The target is an antitoxin SocA-like Panacea domain-containing protein from Ligilactobacillus salivarius.

Target sequence: MMEKFELQSPMAVANFIIGVAKKEDKPVTNLKLQKVLFFLQGYCLSEYDTPLINGNFSKWRYGPVEEEVYGDFKYYGPAPIENKSIYFNKEKIEFYSEEVNLPNEFKKILQEVISKMLDVETWELVNLTHYHSSWKDYKEQVLAQIVIHYTNEEIAACFNDCRLKLGV

Starting nanobody, numbered sequentially along the chain like the target: QVQLVESGGGLVRPGGSLRLSCAASGSTSGIDDMGWYRQAPGKQRELVARISSGGGTKYADSVKGRFTISRDNAKNAVYLQMNSLKPEDTAVYYCNADLKGEIGFHYWGQGTQVTVSS

In silico complex, binder last:
Amino acid sequence: MMEKFELQSPMAVANFIIGVAKKEDKPVTNLKLQKVLFFLQGYCLSEYDTPLINGNFSKWRYGPVEEEVYGDFKYYGPAPIENKSIYFNKEKIEFYSEEVNLPNEFKKILQEVISKMLDVETWELVNLTHYHSSWKDYKEQVLAQIVIHYTNEEIAACFNDCRLKLGV
Amino acid sequence: QVQLVESGGGLVRPGGSLRLSCAASGSTSGIDDMGWYRQAPGKQRELVARISSGGGTKYADSVKGRFTISRDNAKNAVYLQMNSLKPEDTAVYYCNADLKGEIGFHYWGQGTQVTVSS
């Protein structure tokens, strides 16, 4: 039985996903990163009844978006993300990146899950979220740019309904 | 609803310079980031440079120090100054713009050819 794990910042999990993508030579765009983040949250909610990511997912035109992560990588536009998000510590005069703080065994499980999700085409990931009621029932409000967040119940339900197509 | 038109491409010797321009027209009020991408024959389209409405920039490693992106928000125009050009810079260069608050949707120009040949 896996022990309880602590919530991780959205950027730490994003950097973890980018690291897996780079190691496995599976390029990830900001759009794809957002879908993998969302489904990874759903995986953890479904398998462990516990969220992984300390953040909210907004319902956007092309599905779920974690807005902090979106903002940090938006400068790539449609191009694959090459590097983790890096910050500057003014007091130590050095650069740093946010990293997950998770047991090594759990990191290995998440790496395998992420690897499977990265094999799914970006637009298939978008379609999976679009056809699920958690997005579809709000389509008019989303296209009107009304701010709506996914609930954890919605995230888990979308993941569970899609997990066979995600390969996990 | 937005049209992007590139200009300034052409044939240049190695070591030379070109300035690309891209003007946006149509329903331009929602434009956020703008940038330049390029595609050589048989290769995937790659980022060259991107600039936010606030002036923040991002460059591909292969062009840092040689290329400079700039922007005129009033004209909704973006520019690429390309110096010290190399044969590997030969490609069709495309202008790109995205919309505020949307991910995955981008406007593209038709492209302008840059050829660097001795």

All structures and effects described here come from computation, and none was measured by experiment.

The binder bearing D33Q+G104A is predicted to underperform the starting design, which serves as our template. The substitutions remove a negative charge from CDR1 and add a methyl group to a flexible CDR3 position. Neither design settles into a reliable pose on the target, so contacts cannot explain the drop. The template stays.

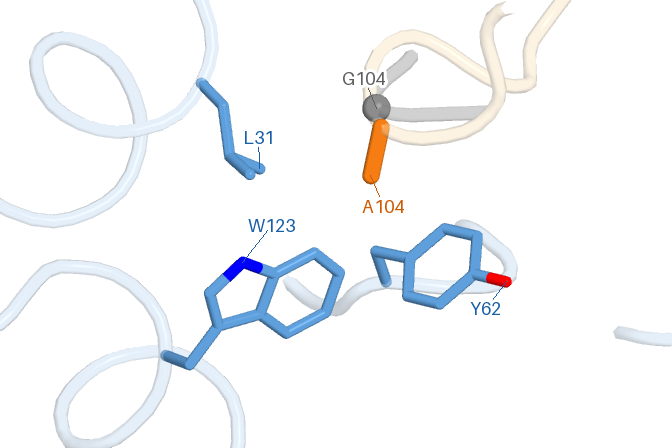
G104A near target L31, Y62 and W123, with the old side chain in gray, the new one in orange and target residues in blue. Throughout, dashed lines are the polar contacts of just the one model drawn; the text counts only contacts that most of the models share.

The predicted outcome of G56P for engagement of the target is essentially no change. Proline restricts the backbone where glycine left CDR2 free to bend, but the binder's placement is uncertain with either residue. The substitution is not carried forward.

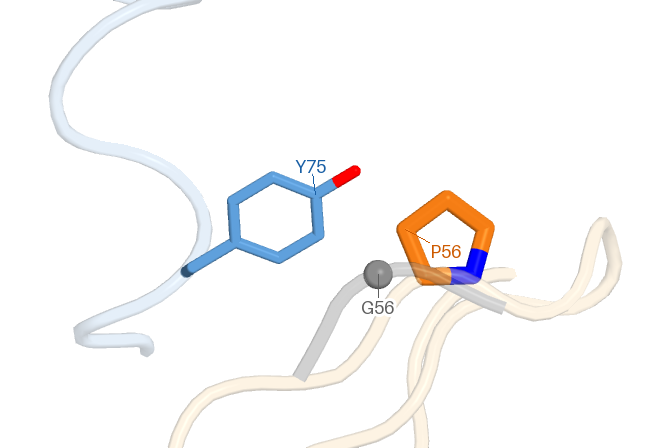
G56P with target Y75.

Predicted binding with H106Y improves greatly, and the binder now has a well-defined pose. The new CDR3 tyrosine lies against target loop residues G77 and P78 and forms a hydrogen bond to the backbone of G77. Aromatic rings pair well with proline, and tyrosine reaches farther than histidine, so it plausibly anchors the binder by supplying a flat surface and a well-placed polar group together. This becomes the template.

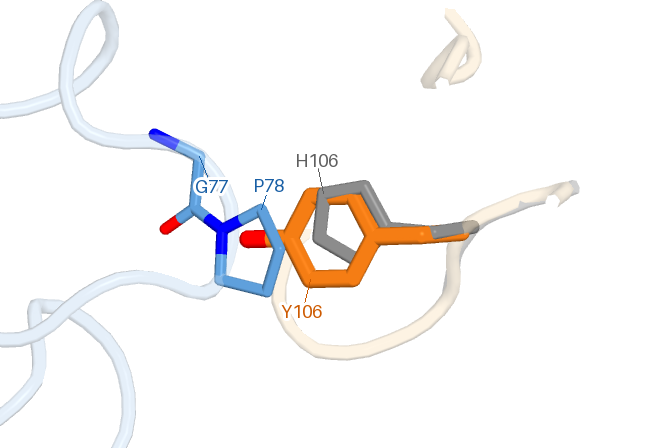
H106Y with target G77 and P78.

The modelled interface after R50T+G101Y is plausibly much less stable. In the template, the binder's R50 in CDR2 rests against target Y75 and G77, while G101 in CDR3 only brushes target W60 and Y70. The variant has no dependable pose. Shortening the arginine could remove support, or tyrosine could crowd a spot suited to glycine, and this round cannot separate the two. We keep the template.

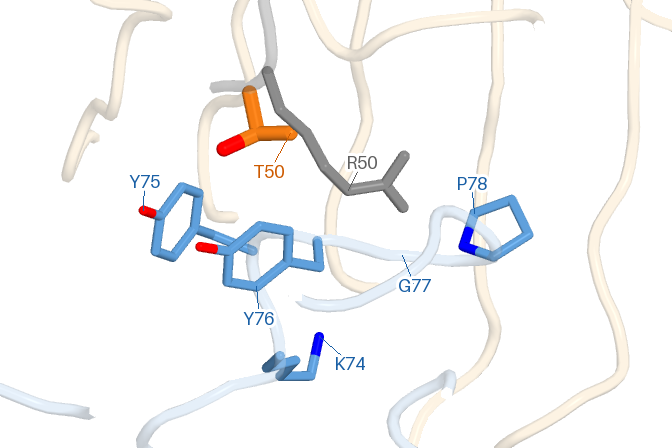
R50T beside the target stretch from K74 to P78.

The binder bearing N96W+G104A is predicted to fall far short of the template. Both CDR3 positions start out small: N96 sits against target P78, and G104 grazes target L31, Y62 and W123. With both enlarged, the defined pose disappears. A lack of room is a reasonable guess, though either substitution could be responsible, and neither is kept.

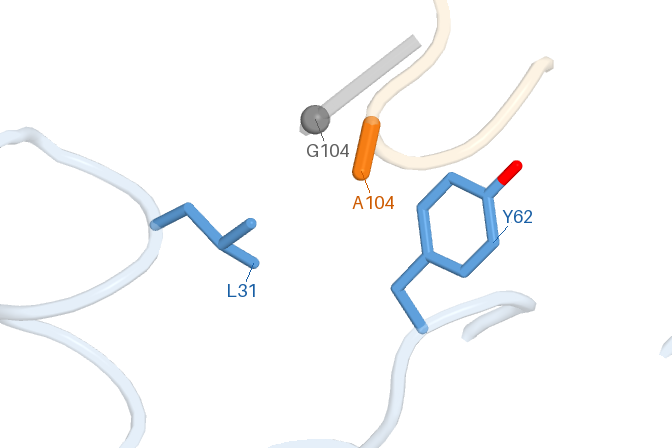
G104A with target L31 and Y62, the variant laid onto the earlier design's pose.

For predicted engagement of the target, R50V+E102Y is a large loss. The template's E102, in CDR3, lies along target R61 and forms a salt bridge with it, while its backbone forms a hydrogen bond to target Y70. Tyrosine cannot supply that negative charge, and valine lacks the reach of the binder's R50 toward target Y75 and G77. No reliable pose remains to show which matters more, and the pair is dropped.

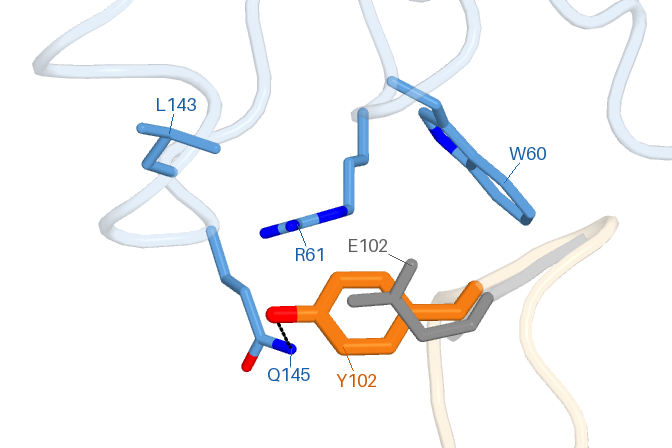
E102Y with target W60, R61, L143 and Q145.

Predicted binding with R50N+Y106M worsens sharply, and the binder's placement again becomes uncertain. Methionine is hydrophobic, but it has neither the ring nor the hydroxyl that the binder's Y106 presents to target G77 and P78. Since that tyrosine first established the pose, its removal is a natural suspect, although asparagine at binder position 50 may contribute. The template is unchanged.

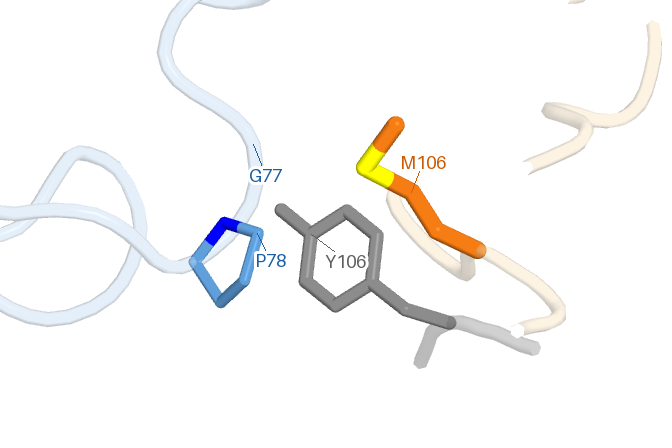
Y106M with target G77 and P78.

After I103N+Y106Q, the modelled interface is plausibly far less stable, with no clear pose. The template's I103, in CDR3, nestles among target N30, L31, W60 and Y70, a largely hydrophobic setting in which asparagine would probably be costly to bury. Glutamine at binder position 106 can still form hydrogen bonds but offers target P78 no ring. Two nonpolar surfaces go at once, and both substitutions are discarded.

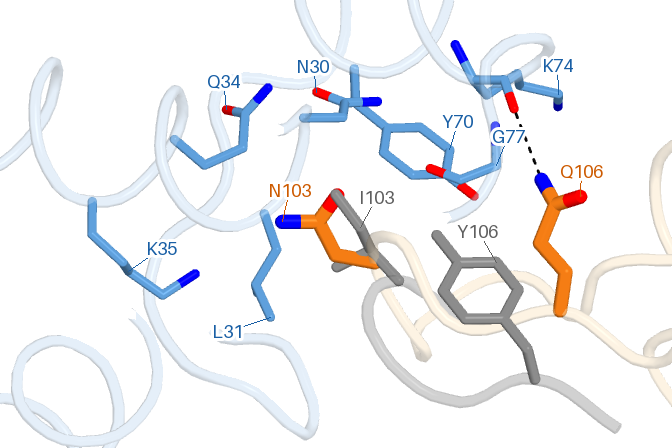
I103N+Y106Q with target residues including N30, L31, Y70 and G77.

The binder bearing G30T+I103L is predicted to outperform the template. Leucine keeps the isoleucine's contacts with target N30, L31, W60 and Y70 and also reaches target Q34. Nearby, the backbone of the binder's K100 gains a hydrogen bond to target Q145. Leucine branches farther from the backbone than isoleucine, which may suit this pocket better. Binder position 30, in CDR1, makes no lasting target contact before or after, though an indirect effect remains possible. Both substitutions join the template.

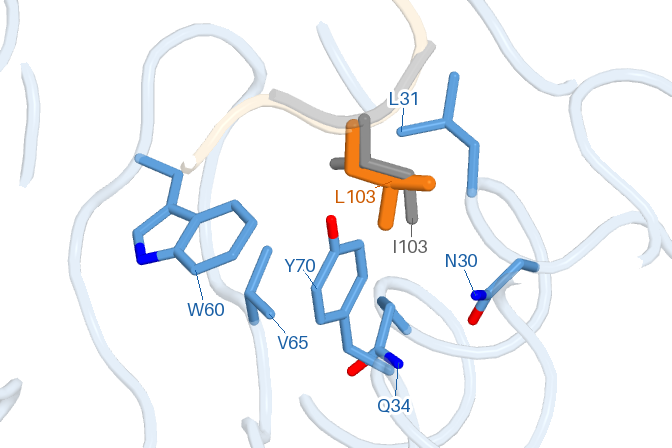
I103L among target N30, L31, Q34, W60, V65 and Y70.

The predicted outcome of R50T+K58F is a large improvement in engagement. In CDR2, threonine trades the arginine's contact with target Y75 and G77 for a hydrogen bond to the backbone of Y75. Phenylalanine meets target Y75 and Y76 as the lysine did, but now with an aromatic ring. The binder's D33 also gains close contact with target K74, and framework residue L47 with target A79.

Removing two long, positive side chains near the target's K74 may let the surfaces settle closer together. Neither substitution can take sole credit, but R50T is evidently acceptable here, which shifts suspicion for the earlier R50T+G101Y loss toward G101Y. This design becomes the template.

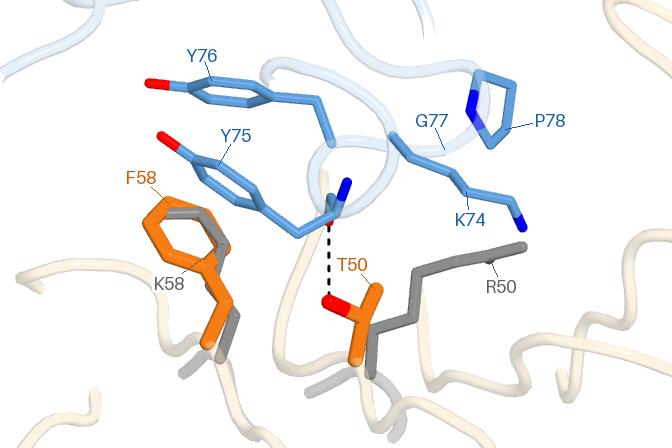
R50T+K58F along target K74, Y75, Y76, G77 and P78.

Predicted binding with D32V+E102D worsens greatly, and the pose is no longer reliable. The template's D32, in CDR1, forms a salt bridge with target K74 that valine cannot make. Aspartate at binder position 102 preserves the charge facing target R61 but is one carbon shorter than glutamate and may not reach. With both charge pairs disturbed, we cannot tell whether the shortening alone would be tolerated. The template stays.

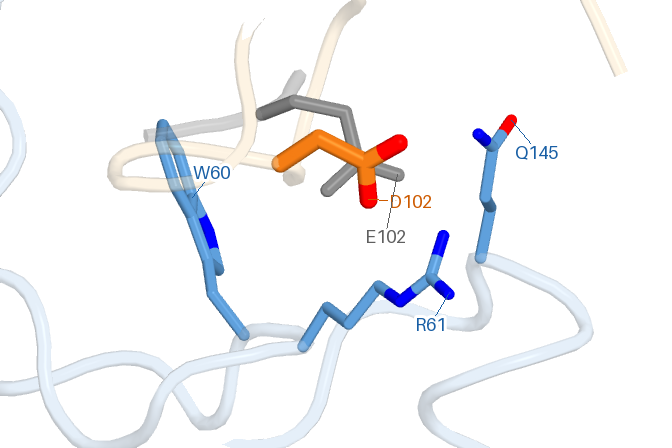
E102D with target W60, R61 and Q145.

The modelled interface after D33N+E102K is plausibly much less stable. The binder's D33 had a salt bridge with target K74, whereas neutral asparagine only skims K74 and Y75. Lysine at binder position 102 puts a positive charge beside target R61, turning an attraction into a likely repulsion. The binder also loses the bridge from D98 to target K74 and the hydrogen bond from K100 to target Q145. Closer contact between its N96 and target P78 does not appear to compensate, and the variant is set aside.

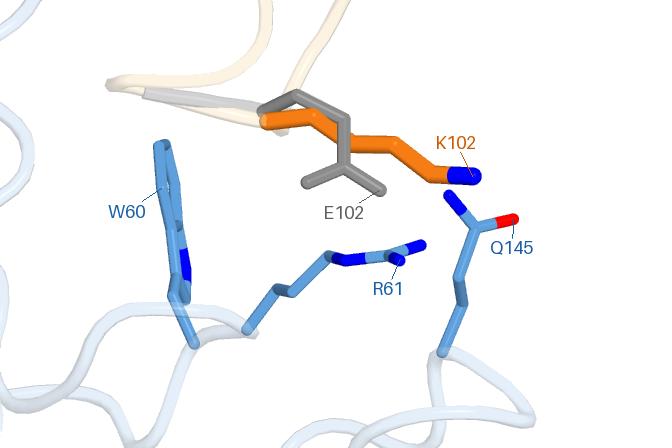
E102K with target W60, R61 and Q145.

The binder bearing D33W+E102Y is predicted to underperform the template by a wide margin. Tryptophan lies against target K74 and Y75 but gives up the salt bridge. Tyrosine loses the glutamate's links to target R61 and Y70 and makes only glancing contact with target W60 and Q145. The binder's N96 again closes in on target P78. Large rings seem a poor exchange for acidic groups opposite these positive residues, and neither is retained.

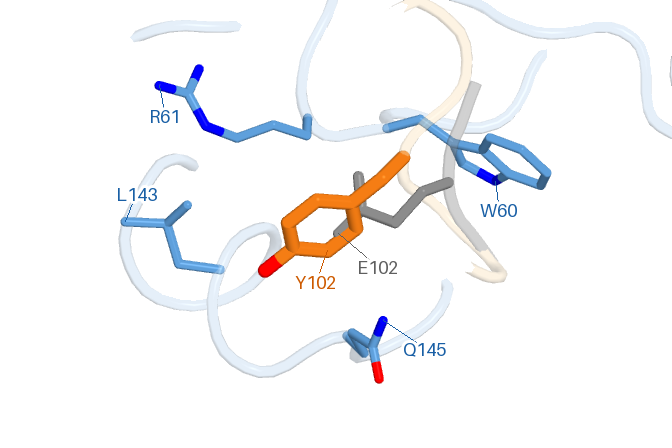
E102Y shown with target W60, R61, L143 and Q145.

The outcome of D98Q+G101A is a loss in predicted engagement. In CDR3, glutamine replaces the aspartate's salt bridge to target K74 with a hydrogen bond to that residue's backbone. Alanine presses on target W60, which the glycine had scarcely reached. Meanwhile the binder's D33 loses its snug fit against target K74, and its K100 loses the hydrogen bond to target Q145. The new contacts probably come at the price of a shifted loop and a weaker charge match, so the template stands.

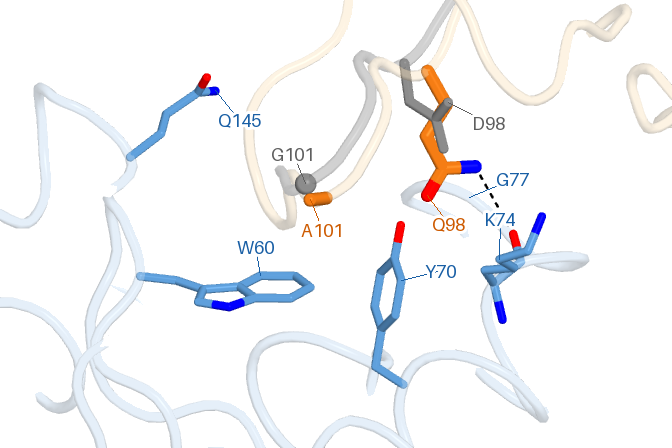
D98Q+G101A with target W60, Y70, K74, G77 and Q145.

Predicted binding with N96L+F105G worsens considerably. Leucine makes fuller contact with target P78 than the asparagine does in this template. Glycine, however, removes the CDR3 ring that rested on target Y62, leaving only a faint touch. The binder's D98 loses its salt bridge to target K74, and its D33 loses close contact with the same lysine. The missing aromatic support may unsettle CDR3, though the leucine could share the blame. Neither is carried forward.

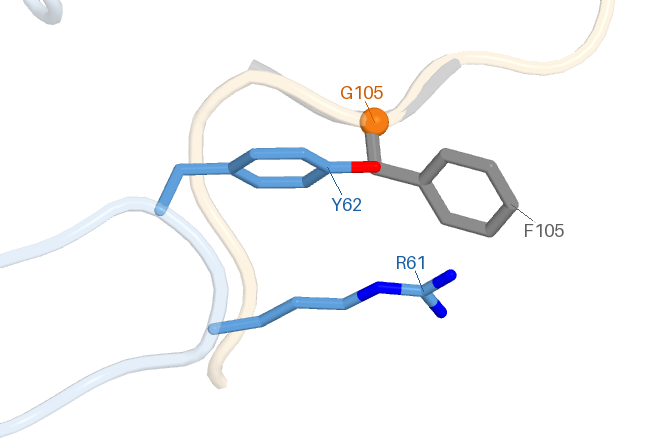
F105G with target R61 and Y62.

With G101A+L103V, the modelled interface is plausibly much less stable. Valine still meets target N30, L31, W60 and Y70 but no longer reaches target Q34, suggesting that it underfills the pocket. Alanine again leans on target W60, and the hydrogen bond from the binder's K100 to target Q145 again disappears. That bond is lost in both variants containing G101A, hinting that even a methyl group disturbs the neighboring backbone. We keep the template.

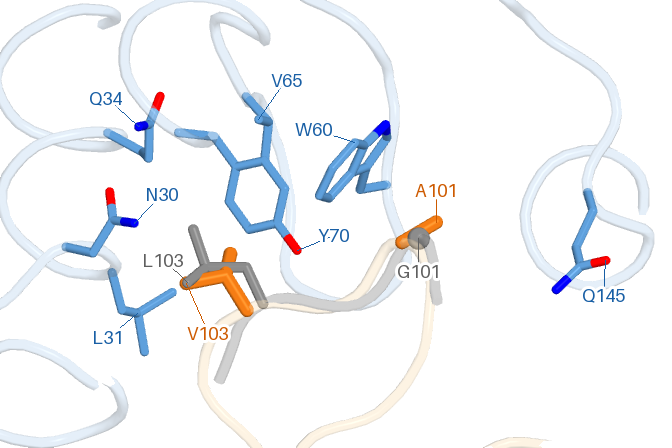
G101A+L103V with target residues including L31, Q34, W60, Y70 and Q145.

The binder bearing N96M+G101F is predicted to do worse than the template. Methionine makes no steady contact with the target, losing even the asparagine's light touch on target P78. Phenylalanine adds contact with target W60, yet the design gains nothing overall. The contacts do not fully explain this, but glycine may allow a CDR3 shape that other residues strain. The pair is dropped.

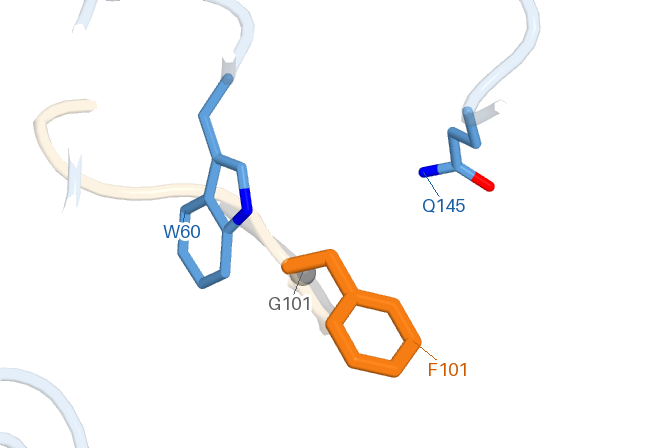
G101F with target W60 and Q145.

The best design overall carries G30T+R50T+K58F+I103L+H106Y. It has a confidently modelled interface and is predicted to bind far better than the starting nanobody.

Its sequence is: QVQLVESGGGLVRPGGSLRLSCAASGSTSTIDDMGWYRQAPGKQRELVATISSGGGTFYADSVKGRFTISRDNAKNAVYLQMNSLKPEDTAVYYCNADLKGELGFYYWGQGTQVTVSS

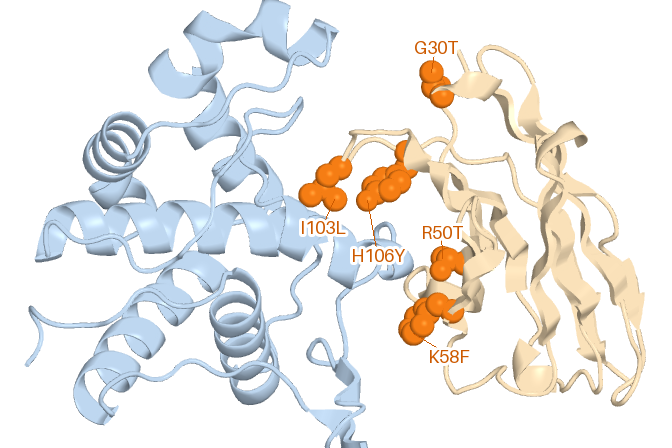
The whole final complex, with the target in pale blue, the binder in pale orange and the side chains that differ from the start as orange spheres.

For this target, the predictions favor a binder that grips the stretch from Y75 to A79 with rings and hydrogen bonds to its backbone. The clearest case is tyrosine at binder position 106, facing target G77 and P78, the only improvement traced to a single substitution. In CDR2, T50 and F58 are favored as a pair against target Y75 and Y76. The framework helps too, with the binder's Y37, L47 and W108 together covering target Y76, P78 and A79.

The predictions also favor acidic side chains opposite the target's positive charges: binder D32, D33 and D98 around target K74, and binder E102 at target R61. Binder position 103 does best with leucine in the pocket formed by target N30, L31, Q34, W60 and Y70. Next to it, the binder's F105 supplies a ring for target Y62, and the backbone of its K100 bonds to target Q145.

The changes to avoid, with the caveat that they were tested in pairs, are neutralizing, reversing or shortening those acids, removing the rings at binder positions 105 and 106, and putting a smaller or polar residue at 103. Enlarging the binder's N96, G101 or G104 never helps either. Extra contact with target W60 or P78 repeatedly accompanies weaker predicted binding, so the models favor preserving the charge pairs and the shape of CDR3 over adding bulk.